# Editing a minibinder against the small subunit of a nitrite reductase

The target is the small subunit of an NAD(P)H-dependent nitrite reductase from Alteromonadales, possibly a single domain of it. The binder is a helical minibinder of 64 residues. Every structure and outcome here is a computed view of the interface, with no lab measurement behind it.

Target sequence: MSTEQNWTDICHFNDLVDNSGVCALVKEQQVAIFKVLEKGQAHFYAISNWDPIGKANVLYRGLIGSVADKTVIISPLYKQRYCLTSGECLDDEARKVSVYDVRVEGDKVQLAVA

Starting design: QGPFESLEDMKRFFLEAYEEQHKIQGFSYEYLIKDLEAVIEAREDPEEIKVLKEVLEELKKKAQ

Predicted structure:
Amino acid sequence: MSTEQNWTDICHFNDLVDNSGVCALVKEQQVAIFKVLEKGQAHFYAISNWDPIGKANVLYRGLIGSVADKTVIISPLYKQRYCLTSGECLDDEARKVSVYDVRVEGDKVQLAVA
Amino acid sequence: QGPFESLEDMKRFFLEAYEEQHKIQGFSYEYLIKDLEAVIEAREDPEEIKVLKEVLEELKKKAQ
């Protein structure tokens, strides 16, 4: 019986700059991965890199922000805010981006893609 | 009204993004060409399409 998820090594956790994003291509899906310092601790988030409003793979270049205790990414194109935990667009209820499980195992950032 | 102050800023943004994806994240120019073709296909503004096609030509030159 296989494990519940397939984890892919993306990078060493020290390869990520605080409060910024990178992108990776895993199983033909382009994923934006963010390292965010929250209350003195690093947290990692992963969402689809495709901006469904701006129609380009650019979300990794966005600005990280906070709205009502939600950590968000602000698209570099039309400035829509996507919640990094739910994938929901705060500016358009009809829009959502995929959210991926991400973890640090040892000193590697790993992504789960089905 | 577009998301950039000028079409030259749009061109610079995409050129920089694709160069970073190639050099830092290791994406091939062949993949990036396909990615940009999908971005162009999703566009409706002819001036944006023209600029993005200029970026596409630069990626194709680099892929040679």
């Amino acid at each position: 019986m296989s494990t519940e998820q397939n984890w892919t090594d993306i990078c060493h956790f020290n390869d990520l700059v605080d409060n910024s994003g990178v992108c990776a291509l895993v199983k033909e899906q382009q994923v934006a991965i963010f390292k965010v310092l929250e209350k003195g601790q690093a947290h990692f988030y992963a969402i689809s890199n495709w901006d469904p409003i701006g129609k380009a793979n650019v979300l990794y270049r966005g600005l990280i922000g906070s709205v009502a205790d939600k950590t968000v990414i602000i698209s570099p194109l039309y400035k829509q805010r996507y919640c990094l935990t739910s994938g929901e667009c705060l500016d358009d209820e009809a829009r959502k981006v995929s959210v991926y499980d991400v973890r640090v195992e040892g000193d590697k950032v790993q992504l789960a893609v089905a | 009204q577009g998301p950039f102050e000028s079409l030259e800023d749009m061109k610079r943004f995409f050129l920089e993004a694709y160069e970073e994806q190639h050099k830092i994240q290791g994406f091939s120019y062949e993949y990036l060409i396909k990615d940009l073709e999908a971005v162009i296909e999703a566009r409706e503004d002819p001036e944006e399409i023209k600029v993005l096609k200029e970026v596409l030509e630069e990626l194709k030159k680099k892929a040679q």

At the binder's N-terminus, Pro3 and Phe4 rest against target Leu77, with Pro3 also reaching Tyr78. In helix 1, binder Phe13 lies against target Val58, Arg61, Pro76 and Leu77, and binder Phe14 meets target Ala56. Binder Ala17, Glu20 and Gln21 face the target helix bearing Tyr60 and Arg61. From the following loop, binder Phe27 covers target strand residues Cys23, Ala24, Leu25 and Gln30. Binder Tyr31, Asp35, Val39, Ala42 and Arg43, in helix 2 and just beyond, run from those strands to the target's Gly54–Asn57 loop.

Each mutant is built on and compared with the reference, the top-ranked design at that point. The starting design is the first reference.

## 1. Q1A and F27L

If the binder takes on Q1A and F27L, its engagement with the target is predicted to be impaired. Binder Gln1 only brushes target Tyr78, and Ala1 makes no lasting contact. Binder Phe27 spans target Cys23, Ala24, Leu25 and Gln30, whereas Leu27 holds only Leu25.

Nearby, binder Gln21 trades its hydrogen bond to target Gln30 for one to the Asn57 backbone, and binder Gln25 gains contacts with target Val22 and the Cys23 backbone. The lost ring is the likelier cause, though this pair cannot establish that. Neither edit is kept.

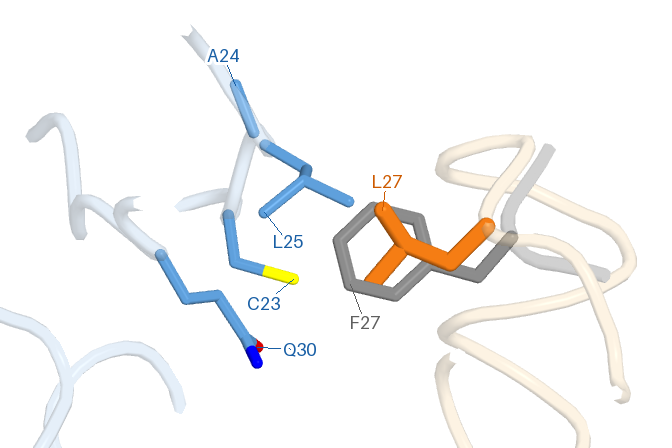
F27L beside target Cys23, Ala24, Leu25 and Gln30, with the old side chain gray, the new one orange and target residues blue. In every panel, a dashed line is a polar contact in that particular model; some don't hold up in repeat predictions, and the text doesn't count them.

## 2. Q21E and F27G

For the Q21E and F27G mutant, the modelled interface binds far worse. No reliable placement of the binder emerges, so only the old contacts offer clues. Binder Gln21 lies against target Cys23 and Tyr60 and hydrogen-bonds to Gln30, and glutamate would bring a charge into that partly nonpolar site. Glycine at binder position 27 removes the ring and makes the loop more flexible. Either could be responsible, and both are dropped.

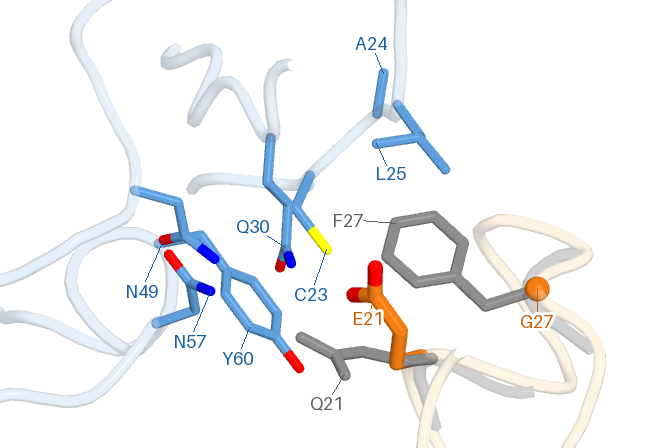
Q21E and F27G laid onto the reference pose, near target Cys23, Ala24, Leu25, Gln30, Asn57 and Tyr60.

## 3. D35F and R43M

With D35F and R43M, predicted binding goes down sharply. The binder again has no dependable position. In the reference, binder Asp35 hydrogen-bonds to target Asn57, and binder Arg43 to the backbone of target Gly54 and Lys55. Phenylalanine and methionine cannot replace those bonds, so the target loop plausibly loses its polar partners. The edits' shares are unknown, and the reference stands.

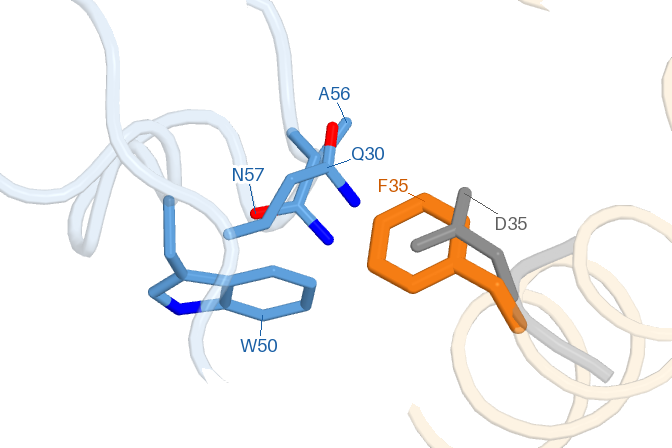
D35F laid onto the reference pose, among target Gln30, Trp50, Ala56 and Asn57.

## 4. F27L

Computed for F27L alone: weaker binding to the target. As in mutant 1, binder Leu27 keeps target Leu25 but gives up Cys23, Ala24 and Gln30, and binder Gln21 switches from target Gln30 to the Asn57 backbone. This edit is therefore enough to cause a decline without Q1A. Leucine is hydrophobic too, so the strand surface seems to need the breadth of a flat ring. Phe27 stays.

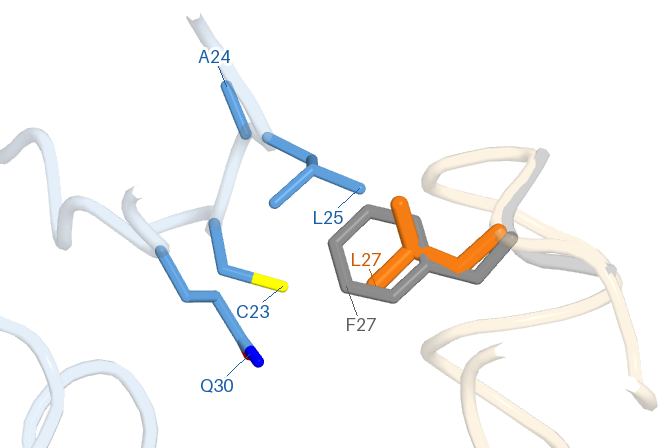
F27L with target Cys23, Ala24, Leu25 and Gln30.

## 5. E20H and D35M

Once the binder carries E20H and D35M, its engagement with the target is expected to be severely impaired. The modelling settles on no trustworthy complex. Binder Glu20 has a hydrogen bond to target Tyr60 and a salt bridge with Arg61, and histidine lacks the negative charge for that bridge. Methionine cannot reproduce the bond from binder Asp35 to target Asn57.

Both mutants that make position 35 nonpolar fare badly, which suggests that Asp35 matters, but each has a second edit. Neither change is retained.

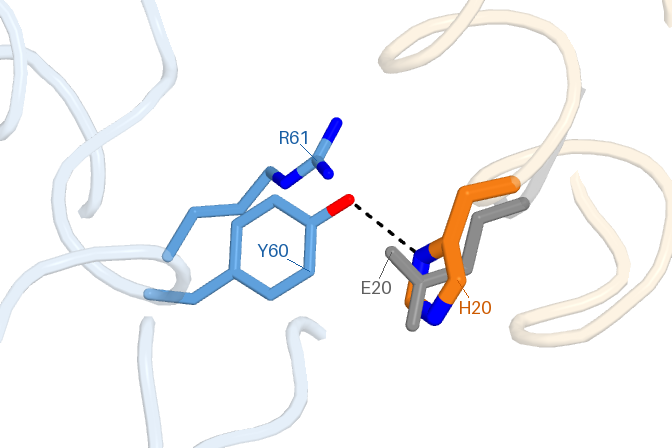
E20H next to target Tyr60 and Arg61.

## 6. I24M

For the I24M mutant, the interface is predicted to bind much as before. Neither isoleucine nor methionine at this binder loop position stays in touch with the target. Binder Tyr31 gains some packing against target Gln30, with no evident benefit. In this setting the side chain seems too far away to matter, and the edit is not adopted.

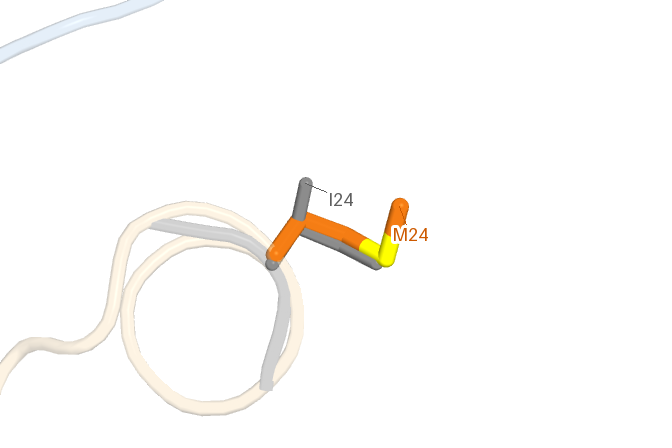
I24M, with no target residue near enough to be drawn.

## 7. Y31W

What happens to computed binding with Y31W is that it falls steeply. Binder Tyr31 leans on target Leu25 and hydrogen-bonds to Gln30. Trp31 keeps the Leu25 contact but loses the bond, and binder Gln21 also lets go of target Gln30. The site probably suits a ring tipped with a hydroxyl, while the bulkier indole holds its donor in a different place. Tyr31 remains.

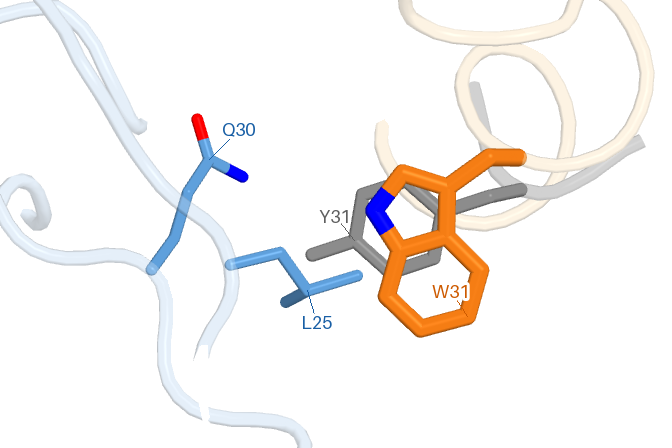
Y31W against target Leu25 and Gln30.

## 8. Q21L

Computed for Q21L: tighter binding to the target. Binder Leu21, in helix 1, keeps glutamine's contacts with target Cys23 and Tyr60 and gives up the hydrogen bond to Gln30. A nonpolar side chain plausibly suits the space between a cysteine and an aromatic ring, and costs less to remove from water than an amide. Losing that bond is thus unlikely to explain the earlier declines by itself.

Binder Phe14 now reaches target Leu77, and binder Ile24 takes over from Gln25 at target Cys23. Binder Glu20 loses its bonds to target Tyr60 and Arg61, while binder Glu16 forms a salt bridge with Arg61. This mutant becomes the reference.

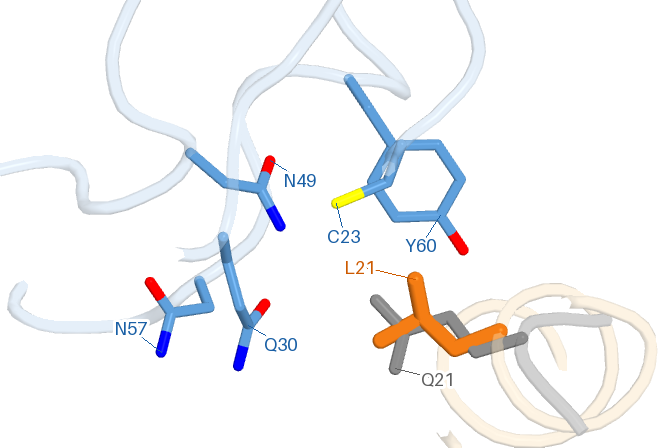
Q21L among target Cys23, Gln30, Asn49, Asn57 and Tyr60.

## 9. F14K and E20W

If the binder takes on F14K and E20W, its predicted engagement with the target is greatly impaired. No credible binding arrangement is found. In the reference, binder Phe14 sits against target Ala56, Val58 and Leu77, a nonpolar patch poorly suited to lysine's charge. Binder Glu20 only grazes target Tyr60 and Arg61 here, but tryptophan could crowd them. The cause cannot be assigned, and both edits are discarded.

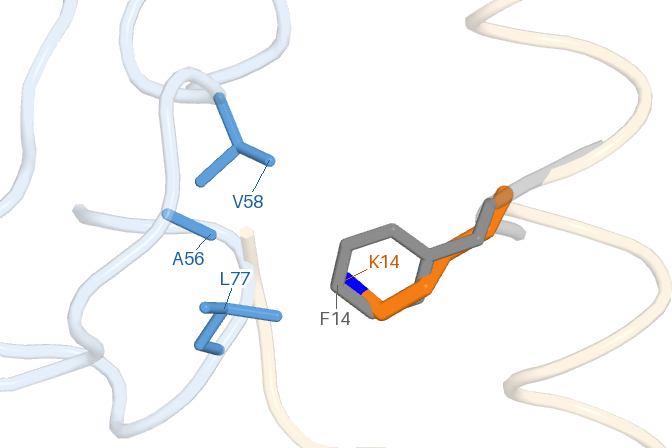
F14K laid onto the reference pose, beside target Ala56, Val58 and Leu77.

## 10. A17V and I24V

For the A17V and I24V mutant, the computed interface binds about equally well. Binder Val17 retains alanine's contact with target Arg61, though not its backbone hydrogen bond to Tyr60. The shorter binder Val24 no longer reaches target Cys23, and binder Phe27 loses target Ala24.

In return, binder Glu20 recovers its bonds to target Tyr60 and Arg61, and binder Tyr31 settles against target Gln30. Gains and losses may cancel. The Q21L design remains the reference.

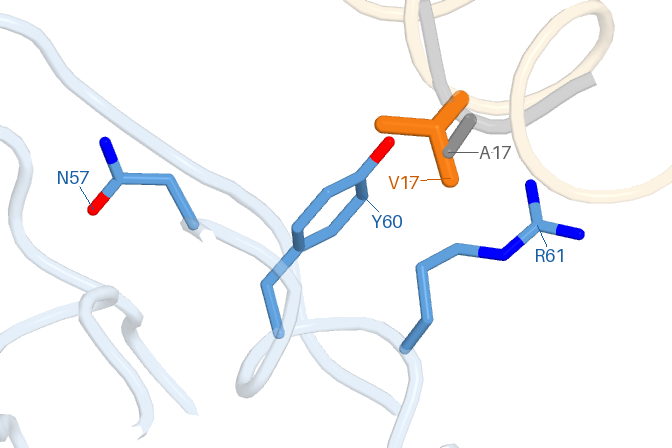
A17V near target Asn57, Tyr60 and Arg61.

## 11. E48N

With E48N, predicted binding stays essentially put. Binder Glu48, in helix 3, just skims target Tyr78, and Asn48 has no persistent contact. The position lies at the rim of the interface, where its charge appears to count for little. The edit is not carried forward.

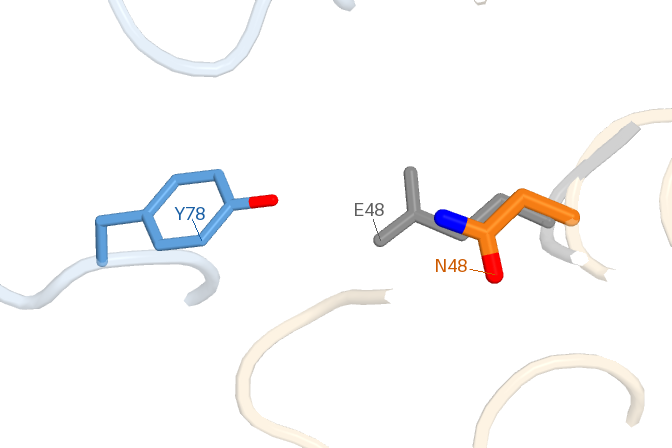
E48N with target Tyr78.

## 12. F27H and Y31F

Computed for F27H with Y31F: much weaker binding to the target. The binder shifts to a different pose, and both residues leave the site around target Leu25 and Gln30. Binder His27 only brushes target Ile64, and binder Phe31 lies against target Leu63.

Histidine is smaller and more polar than phenylalanine, and Phe31 lacks the hydroxyl that bonds to target Gln30. Either change could loosen the hold on the strands, in keeping with mutants 4 and 7. Both are rejected.

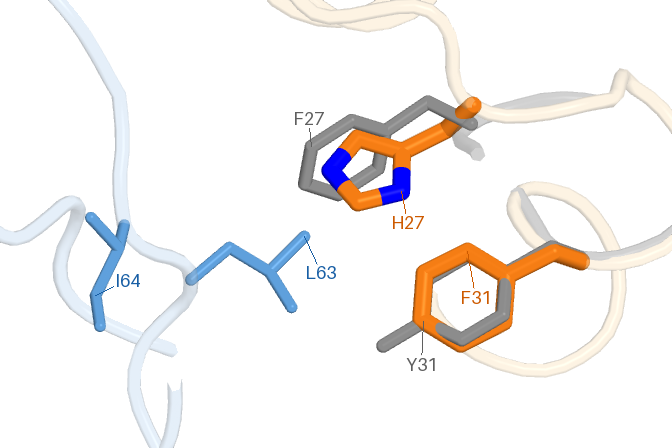
F27H and Y31F near target Leu63 and Ile64, with the old binder laid onto the new pose.

## 13. A17V and Q25P

If the binder takes on A17V and Q25P, its engagement with the target is expected to be enhanced. Binder Ala17 touches target Arg61 and has a backbone bond to Tyr60, whereas Val17 sits lightly among target Asn57, Val58, Tyr60 and Arg61. Binder Pro25, like the glutamine before it, only grazes target Leu25. Binder Glu20 regains its hydrogen bond to target Tyr60 and its salt bridge with Arg61.

Those bonds also return in mutant 10 without a net gain, so the contacts do not fully explain this result. Proline may stiffen the loop in a useful shape, but neither edit is tested alone. Both enter the new reference.

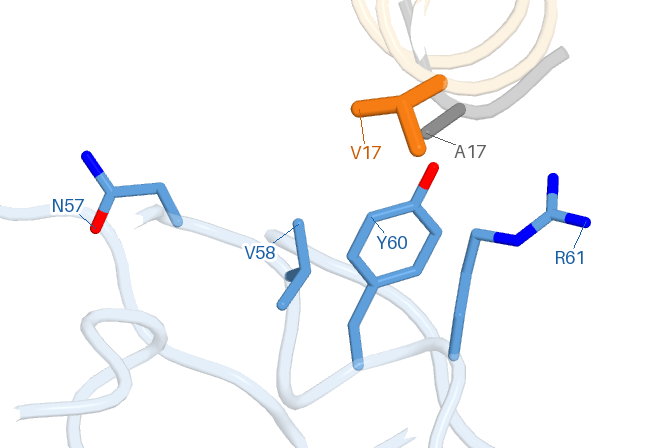
A17V among target Asn57, Val58, Tyr60 and Arg61.

## 14. F27R

For the F27R mutant, the interface is predicted to bind far worse. The pose changes, and binder Arg27 hydrogen-bonds to the backbone of target Ile64 instead of covering Cys23, Ala24, Leu25 and Gln30. A flexible, charged side chain seems a poor match for that largely nonpolar surface. Together with the leucine result, this marks Phe27 as a likely anchor, and it is retained.

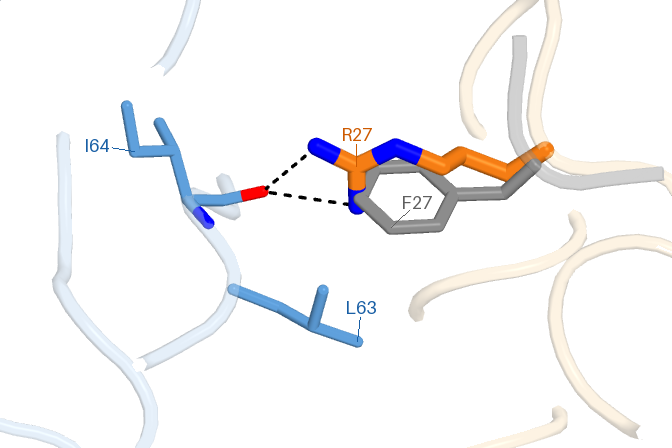
F27R near target Leu63 and Ile64, with the old binder laid onto the new pose.

## 15. A42E

What happens to modelled binding with A42E is that it holds roughly level. Binder Ala42, in helix 2, touches target Lys55, and Glu42 keeps that contact while adding a salt bridge. The charges are complementary, but such pairs often yield little where water competes for them. The reference is unchanged.

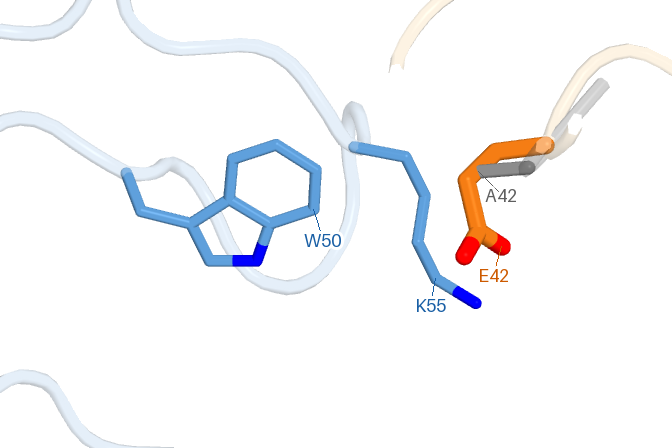
A42E beside target Trp50 and Lys55.

## 16. Y29W and A42E

Computed for Y29W with A42E: practically unaltered binding to the target. Binder position 29, in helix 2, makes no sustained target contact as either tyrosine or tryptophan. Binder Glu42 touches target Lys55 as alanine does, this time without a salt bridge, which suggests that the pairing is loose. Neither edit is taken up.

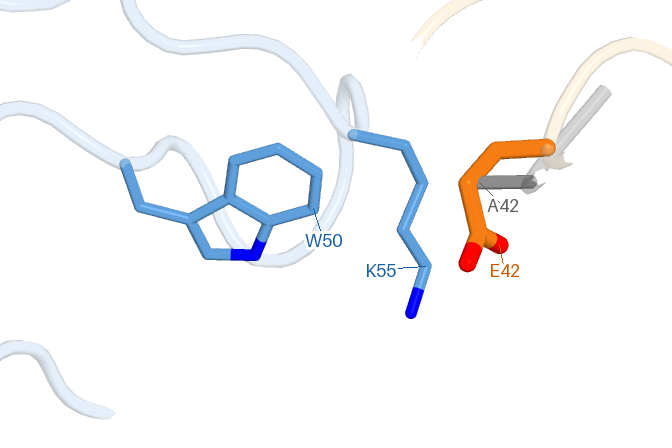
A42E in this double mutant, with target Trp50 and Lys55.

## 17. V17Y and V39E

With V17Y and V39E in the binder, engagement with the target is predicted to be badly impaired. Binder Tyr17 presses against target Asn57, Val58, Tyr60 and Arg61, which valine only skims, and hydrogen-bonds to Asn49 and the Asn57 backbone. Binder Glu39 keeps valine's contact with target Ala56, adds Trp50 and hydrogen-bonds to Asn57.

Meanwhile, binder Phe13 loses target Val58 and Arg61, and binder Glu20 loses its bond to target Tyr60. The large ring may wedge helix 1 away, or the new charge may be costly to bury. Added contacts do not ensure a better fit, and both edits are set aside.

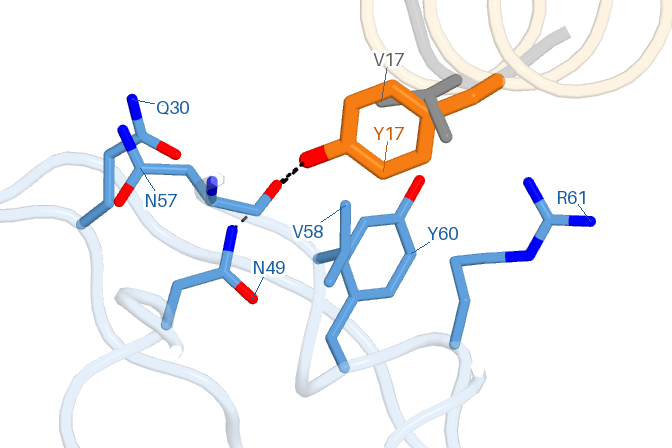
V17Y among target Gln30, Asn49, Asn57, Val58, Tyr60 and Arg61.

## 18. I24M and A42E

For the I24M and A42E mutant, the predicted interface binds better. Binder Ile24 touches only target Cys23, while the longer, unbranched Met24 extends across Val22, Cys23 and Tyr60. Binder Glu42 adds a salt bridge to alanine's contact with target Lys55. Binder Pro25 now rests on target Ile10 and forms a backbone-to-backbone hydrogen bond with target Leu25.

A42E alone is neutral on this reference, which points to Met24 or to the combination. I24M is also neutral in the starting design, so the intervening edits may have brought the loop within reach of the target. Both edits are kept.

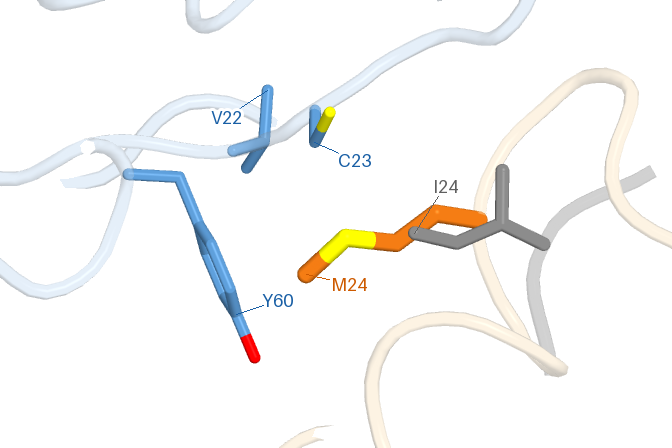
I24M against target Val22, Cys23 and Tyr60.

## The final design

Mutant 18 is the best design overall, carrying A17V, Q21L, I24M, Q25P and A42E. Its interface is modelled with confidence, and it is predicted to bind far better than the starting design.

Final sequence: QGPFESLEDMKRFFLEVYEELHKMPGFSYEYLIKDLEAVIEEREDPEEIKVLKEVLEELKKKAQ

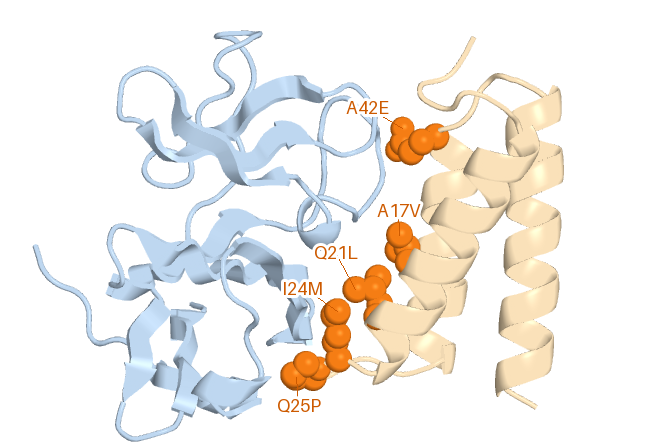
The whole final complex, with the target pale blue, the binder pale orange and side chains that differ from the start as orange spheres.

## What this target wants from a binder

The predictions favor broad nonpolar cover of the target's strands. Binder position 27 does best as phenylalanine over target Cys23, Ala24, Leu25 and Gln30, and position 31 as tyrosine bonded to target Gln30. Leucine at binder position 21 suits target Cys23 and Tyr60. With that in place, binder Met24 and Pro25 extend the contact to target Val22 and Ile10, though their individual contributions are unresolved.

Along helix 1, the favored designs keep binder Phe13 and Phe14 on the nonpolar patch around target Ala56, Val58 and Leu77, a small residue at position 17, and acidic Glu16 and Glu20 near target Arg61. They meet the target's Gly54–Asn57 loop with hydrogen bonds from binder Asp35 and Arg43 and a small nonpolar Val39. Binder positions 29, 42 and 48 appear tolerant of the changes tried.

The clearest things to avoid are leucine or arginine at binder position 27 and tryptophan at 31. On evidence from paired edits only, the predictions also disfavor charge at binder positions 14, 21 and 39, bulky rings at 17 and 20, and nonpolar replacements at 35 and 43.